# Antibody Fv swaps against a Bro-N domain-containing protein

The target was a Bro-N domain-containing protein from Bacteroidota.

Target sequence: MSNTKISIRFFDDREVRAIWDEQHASWWFSVLDVVALLTDQDDYAKTRNYWKYLKARLRKEKSEVVSLTTQLKILAPDGKRRFTDMLDQNGIILLGKEFPSKKANRFMEWFTYSDDAESYQQWCNQSAVE

Starting Fv, numbered sequentially along each chain: VH: QVQLQQSGPGLVKPSQTLSLTCTVAGGSITSEDSWWSWIRQPAGKGLEWIGRILYIGLTYYNPSLKSRVTISVDTSKNQFSLRLSSVTAEDTAVYYCARVKETKTTRALYMDVWGKGTTVTVSS VL: AIRMTQSPSSLSASVGDRVTITCQASQDVSNYLNWYQQKPGKAPKLLIYVASKLHTGVPSRFSGSGFGTDFTFTISSLQPEDIATYYCQQTYDDPWTFGQGTKLEIK

Folding the sequences together gives this model.
């Protein structure tokens, strides 16, 4: 899949990378960016380790979050394109329920505020930096 | 049945580092639905949460102590530890370790197993 | 930090009495509220989690209710062994915080 449209979303100064899937007319979001945000982690090595732990646990529980996760190639902080676990909007909402905290609830309110396609598209376009 | 066994010195001099260890017996520190926490209680006073750790190394600390506190895990010894640097008399308290459980559906957290406590006095 | 305020700070009651302790959070904590019992010289012991769920092995005379900011802990018929200090705790937001405690005595 060739995607030329990317977005960086910000919540409490945390970046969430997103790419546009033209085939499904939807945005996909970096699971690692959301997990880093929800766990307040600055270290992506620790974030990857926690996501690995959480994903294994969710798989044992047969959570839909795992089955909704797909790998897409996105630009990493080191400048290389890498396959990264991605979730669409619904998948991020379900992932957020795994973090029952004030911060997660604020994130979910912010995230769903942009839920309508037009408002969300405008927010993503406004946040995209070239 | 999980039990928590505390160890460490009961007397620490001001400006030194308090170091306590909690050993998990009858279970594994790598249990997936568990966090490991430290709590303290000055004599005749209430409880203060210090922080928690997940066995893979994820930590959260009380901001009031964050600059001075480190919680760590040694999975090979089935232990987690507390270090509190630059102690003063205000750090005199009973220190507890506890297991934190997570509910499956809502991921709510609660401390279901507690160590017996270690009385720590900070005195010259 | 979310402040937890218990009422009353102390109370005396007779065996068989219904005892009620309240806990108020300074902000919404949903139902992420726990109740602990601490007897003199002992570690705290979990009684109730998720505002209302009774921990395994805890007698049914203990109960809890509430949501949001206002929570209630009840002993339906006070027993002599219930002499203790009771603490509420929220785990909704970091730092986790406890109420100041309620000291319960028998008349």

All structures and binding outcomes here were predicted by computer, and none was measured.

## The Y53 helix and the K102 patch

Trial 1 combined heavy-chain D33P with light-chain D93N, and predicted affinity decreased sharply relative to the starting design. Heavy-chain D33 had only grazed target Y53, whereas the proline lay against target R57. Light-chain position 93 rested on target K102 both before and after, but the binding pose shifted. Proline may have constrained CDR-H1 awkwardly, or removing negative charges may have weakened the attraction to a site rich in lysine and arginine. The starting design remained the incumbent.

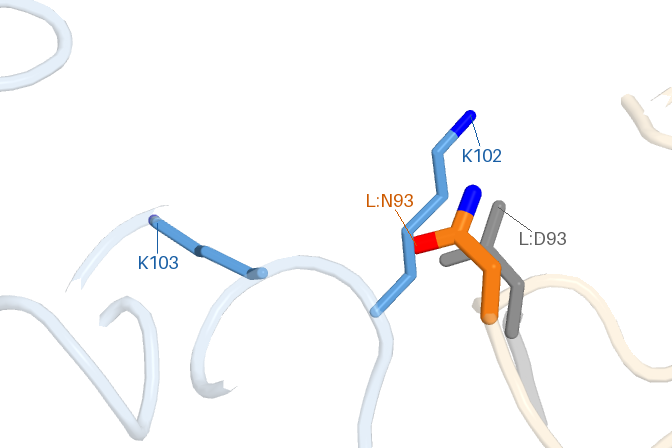
Light-chain D93N is shown beside target K102 and K103, with the old side chain gray, the new one orange and target residues blue. Dashes in these pictures mark polar contacts in a single prediction; only those that persist from model to model count as bonds in the text.

In trial 2, with heavy-chain L54K and T106K, affinity was expected to fall far below the incumbent's. Heavy-chain L54 had packed against target Y50 and Y53, while heavy-chain T106 had just brushed target P100. The variant could not be placed reliably, so its contacts were unknown. A charged lysine plausibly made a poor substitute for leucine against those aromatic rings, and the added positive charge may have been unwelcome near the target's basic residues.

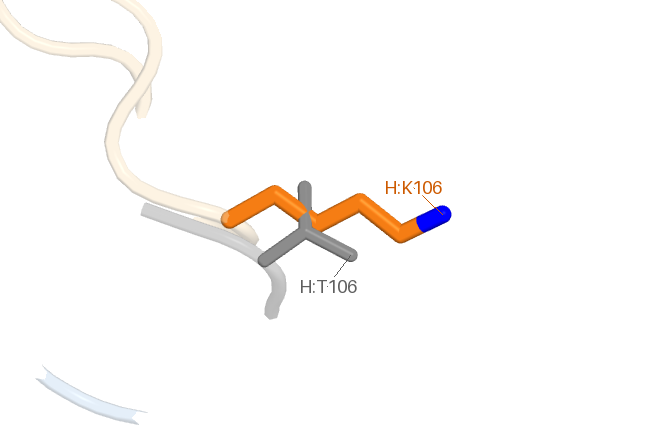
Heavy-chain T106K is shown with no target residue near enough to be drawn.

The trial 3 swaps, heavy-chain L54Y and light-chain Y92L, greatly reduced predicted affinity. In the incumbent, light-chain Y92 lay against target S101 and K102, with a backbone-to-backbone hydrogen bond to K102 and a hydrogen bond to target N105. No dependable pose emerged for the variant. Leucine may have covered that patch less well than a ring, and the larger heavy-chain residue may have crowded target Y50 and Y53.

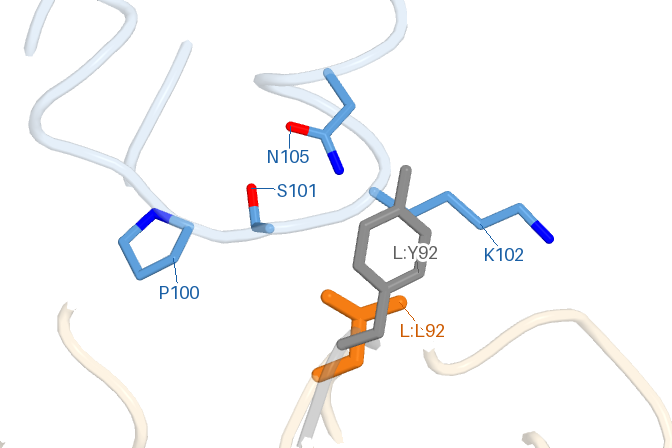
Light-chain Y92L is shown with target P100, S101, K102 and N105.

Edited by heavy-chain E32Y and light-chain D93V in trial 4, the binder was predicted to bind much less strongly. Heavy-chain E32 had formed a salt bridge with target K60 and backbone hydrogen bonds to target Y53 and R57, and light-chain D93 had leaned on target K102. The new arrangement was too uncertain to read. As in trial 1, both swaps removed a carboxylate, which suggested that charge complementarity mattered.

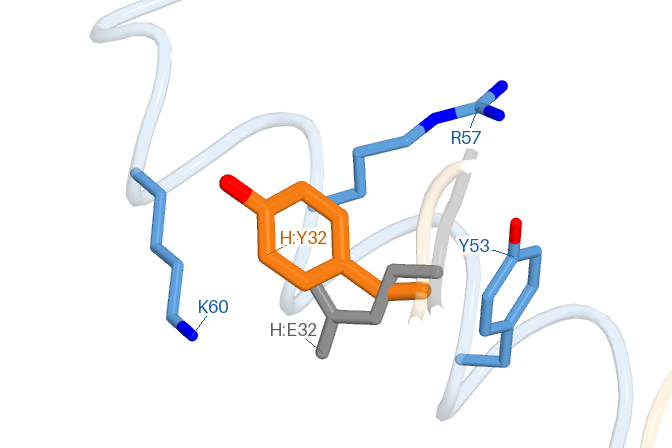
Heavy-chain E32Y is shown with target Y53, R57 and K60.

For heavy-chain E32Y with heavy-chain R107Q, in trial 5, the computed outcome was a large loss against the incumbent. Although heavy-chain R107 sat near the like charge of target R57, it had made salt bridges with target E61 and E98 and packed against E98 and P100. The variant had no trustworthy pose, but neutral glutamine could not have kept those salt bridges. Because heavy-chain E32Y was present again, the cost of losing the arginine alone stayed unknown.

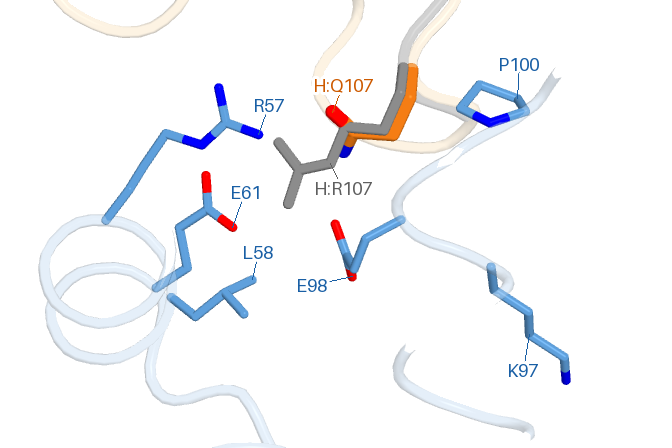
Heavy-chain R107Q, overlaid on the earlier design's pose, is shown near target R57, E61, E98 and P100.

In trial 6, heavy-chain L54W and L58W produced far looser modelled binding than the incumbent. Both leucines had touched target Y50, with heavy-chain L54 also reaching target Y53 and heavy-chain L58 reaching target Q41. The tryptophan variant found no convincing placement. Since the side chains stayed hydrophobic, excess bulk seemed the likelier problem.

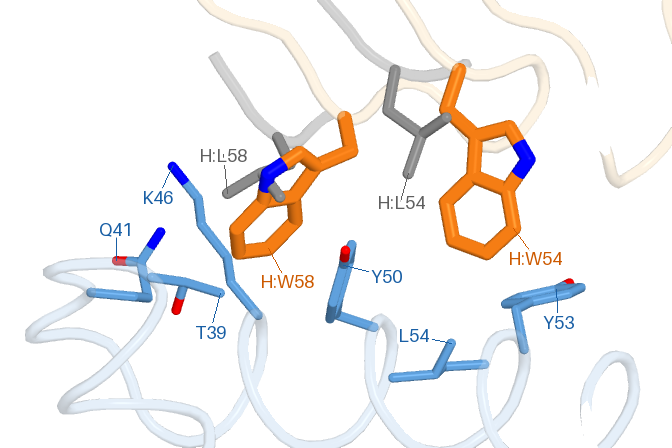
Heavy-chain L54W and L58W are shown near target T39, Q41, Y50 and Y53.

## CDR-L1 beside K102

Trial 7 introduced light-chain Q27W and N31F, and predicted affinity increased relative to the incumbent. Light-chain Q27 had hydrogen-bonded to target K102, and the tryptophan packed against that lysine instead. Light-chain position 31 had no consistent target contact in either form. The pose shifted, with light-chain Y92 gaining contact with target P100 and giving up its hydrogen bond to target N105.

An indole ring can lie along a lysine's hydrocarbon stem and attract its positive charge, which offered a plausible explanation, though an indirect effect of light-chain F31 could not be excluded. Both swaps were carried forward in the new incumbent.

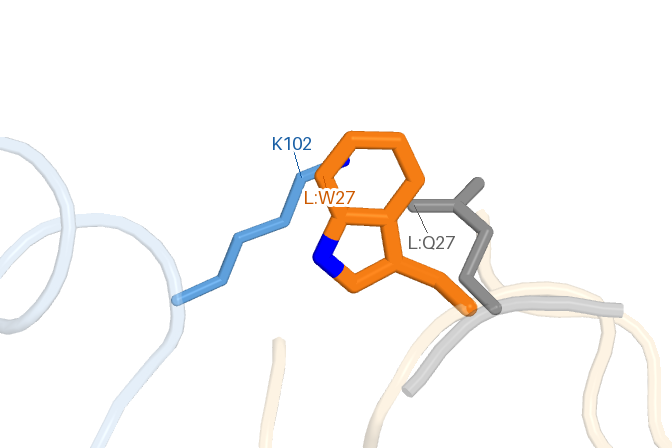
Light-chain Q27W is shown with target K102.

## The T39 edge, the target tyrosines and CDR-L3

With heavy-chain E32V and Y60H, in trial 8, affinity was expected to drop steeply. The valine kept the backbone hydrogen bond to target Y53 and packed against that residue, but lost the salt bridge to target K60 and the contact with R57. Heavy-chain Y60 had rested on target T39 and hydrogen-bonded to its backbone, whereas the shorter histidine scarcely reached it. The pose moved, and light-chain Y92 lost its backbone hydrogen bond with target K102. The new packing apparently did not repay the lost polar contacts.

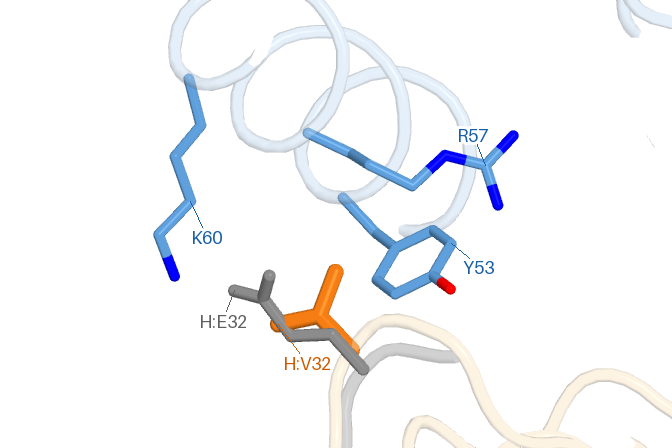
Heavy-chain E32V is shown with target Y53, R57 and K60.

The trial 9 pair, heavy-chain Y55V and light-chain Y92T, reduced predicted affinity. Heavy-chain Y55 had lain against target Y53, but the valine made no lasting contact. Light-chain T92 kept the packing on target S101 and K102 and the backbone hydrogen bond, yet no longer reached target P100. Heavy-chain E32 also came away from target R57. Both swaps replaced a broad ring with a short branched side chain, so reduced surface coverage was a reasonable reading.

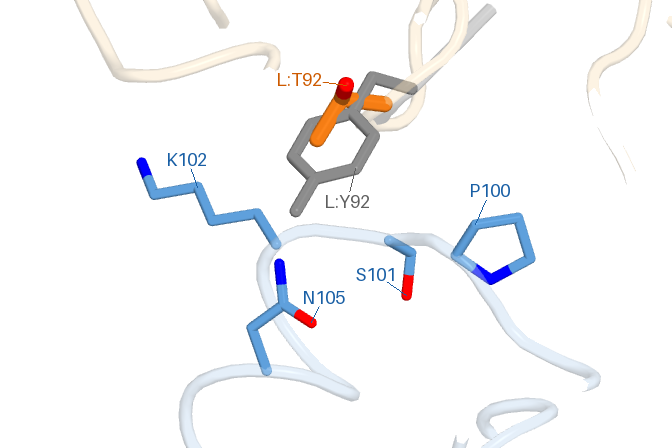
Light-chain Y92T is shown with target P100, S101, K102 and N105.

Given heavy-chain Y60H and light-chain D93T in trial 10, the binder was predicted to hold the target far less strongly. The histidine packed against target T39 but lacked the tyrosine's hydrogen bond to its backbone. The threonine touched target K102 as the aspartate had, without the complementary charge, and light-chain Y92 again lost its backbone bond to that lysine. Packing survived at both swapped positions, which pointed toward hydrogen bonding or charge as the cause.

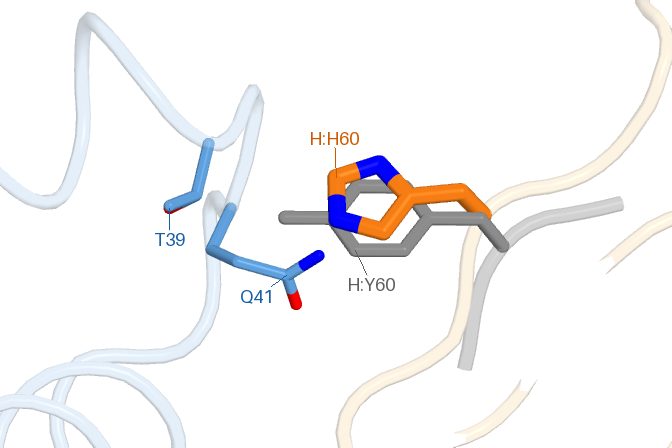
Heavy-chain Y60H is shown with target T39 and Q41.

For heavy-chain E32M and Y60Q, in trial 11, the computed outcome against the incumbent was a loss. Methionine kept the backbone hydrogen bond to target Y53 and lay against Y53 and R57, but could not form the salt bridge with target K60. Glutamine preserved the hydrogen bond to the target T39 backbone without the ring's packing, and heavy-chain T59 gained a backbone hydrogen bond to target Q41. The setback was milder than in the histidine trials, possibly because the T39 bond survived, although the partner swaps also differed.

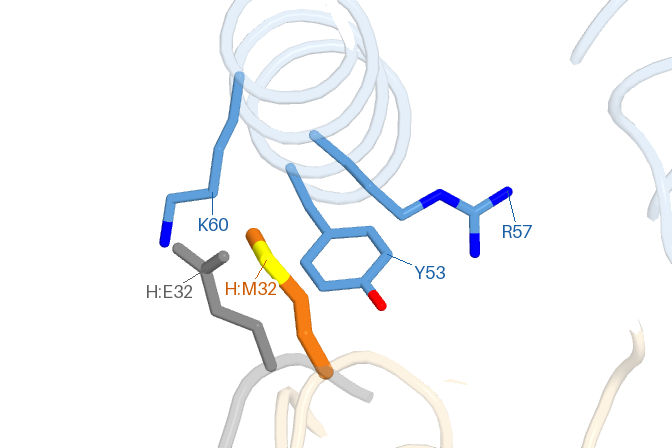
Heavy-chain E32M is shown with target Y53, R57 and K60.

In trial 12, heavy-chain L58E and light-chain Y92G produced much looser predicted binding. The leucine had packed against target Q41 and Y50, and the tyrosine had covered target P100, S101 and K102. No reliable structure showed what replaced those contacts. Glycine presumably left its patch uncovered and loosened CDR-L3, while glutamate may have been too polar for the leucine's seat.

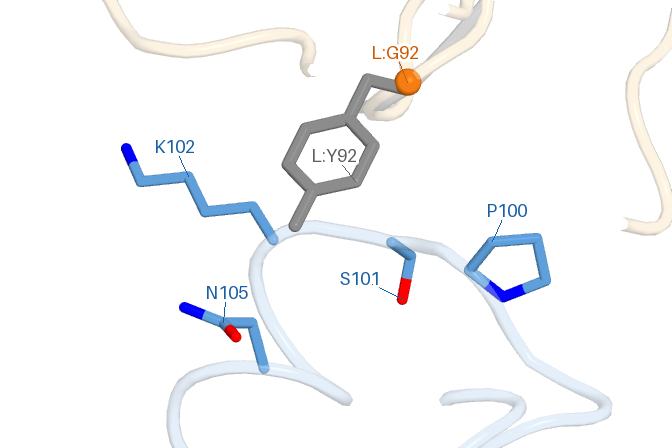
Light-chain Y92G, overlaid on the earlier design's pose, is shown with target P100, S101, K102 and N105.

Trial 13 paired heavy-chain I56W with heavy-chain Y60G, and modelled affinity decreased greatly relative to the incumbent. Heavy-chain I56 had fitted against target Y50 and Y53, and heavy-chain Y60 had engaged target T39. The variant's placement was unresolved. Tryptophan may have been too large beside the target tyrosines, and glycine had no side chain to offer the T39 backbone.

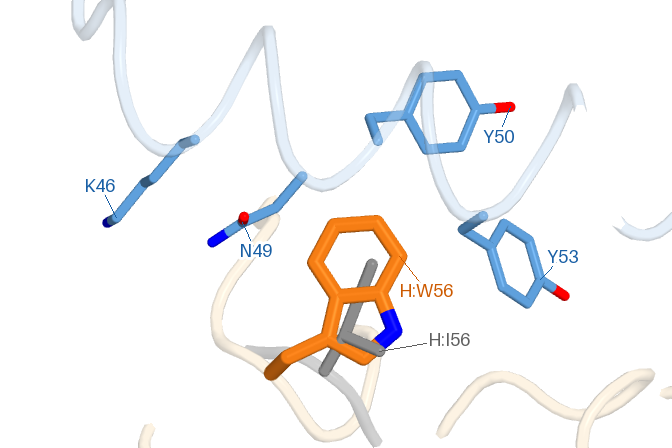
Heavy-chain I56W is shown with target K46, N49, Y50 and Y53.

## CDR-H3 and CDR-L3 at E61 and P100

With heavy-chain K104V and light-chain Y92F, in trial 14, affinity was expected to increase. Heavy-chain K104 had made only glancing contact with target E61, whereas the valine packed against it. Light-chain F92 still covered target P100, S101 and K102, though its backbone hydrogen bond was gone. Light-chain D93 now hydrogen-bonded to the target K102 backbone, and light-chain framework residue I2 joined the packing around that lysine.

The ring at light-chain position 92 thus seemed able to serve without its hydroxyl, and valine's close contact may have been worth more than a loosely engaged charge. Neither swap was tested alone, and both were kept.

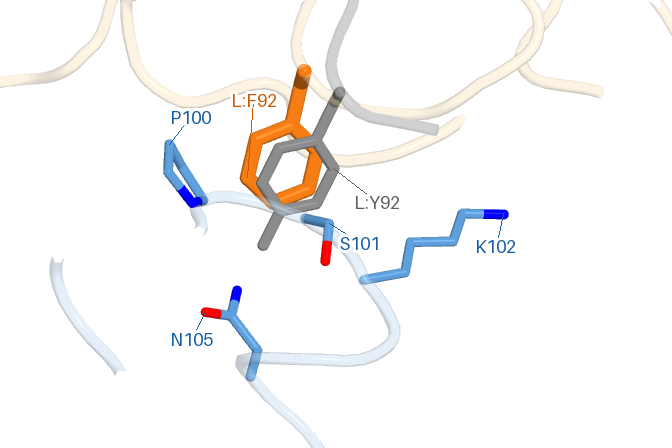
Light-chain Y92F is shown with target P100, S101, K102 and N105.

## The whole interface

The best design came from trial 14 and carried heavy-chain K104V with light-chain Q27W, N31F and Y92F. Its predicted binding was far better than the starting design's, and its interface was modelled with confidence.

Final Fv: VH: QVQLQQSGPGLVKPSQTLSLTCTVAGGSITSEDSWWSWIRQPAGKGLEWIGRILYIGLTYYNPSLKSRVTISVDTSKNQFSLRLSSVTAEDTAVYYCARVKETVTTRALYMDVWGKGTTVTVSS VL: AIRMTQSPSSLSASVGDRVTITCQASWDVSFYLNWYQQKPGKAPKLLIYVASKLHTGVPSRFSGSGFGTDFTFTISSLQPEDIATYYCQQTFDDPWTFGQGTKLEIK

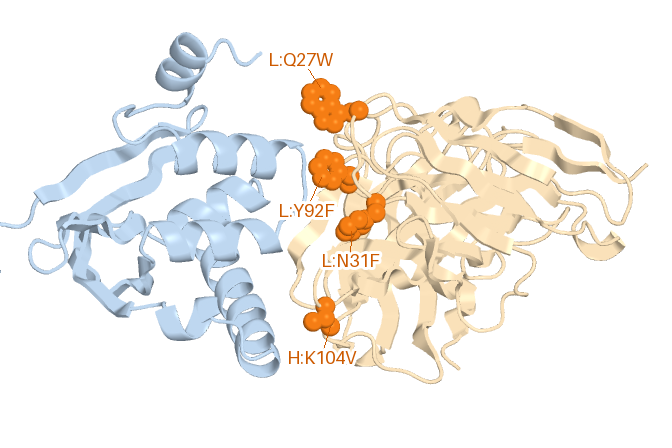
The final complex is shown with the target pale blue, the binder pale orange and the side chains that differ from the start as orange spheres.

Because every trial paired its swaps, preferences at single positions remained inferences. On the heavy chain, the predictions favored moderately sized hydrophobic residues at 54, 56 and 58 and a ring at 55, set against target Y50 and Y53. They also favored a side chain at heavy-chain 60 able to hydrogen-bond to the target T39 backbone, as tyrosine did. The best design paired heavy-chain E32 with target K60, the untested heavy-chain E102 with target R57, and heavy-chain R107 with target E61 and E98, with a compact valine at heavy-chain 104.

On the light chain, the predictions favored aromatic residues at 27 and 92 and aspartate at 93, gathered around target P100 to K102. They disfavored variants that removed acidic residues near the target's basic ones, put charge or extra bulk into the hydrophobic CDR-H2 cluster, or replaced contacting rings with small side chains.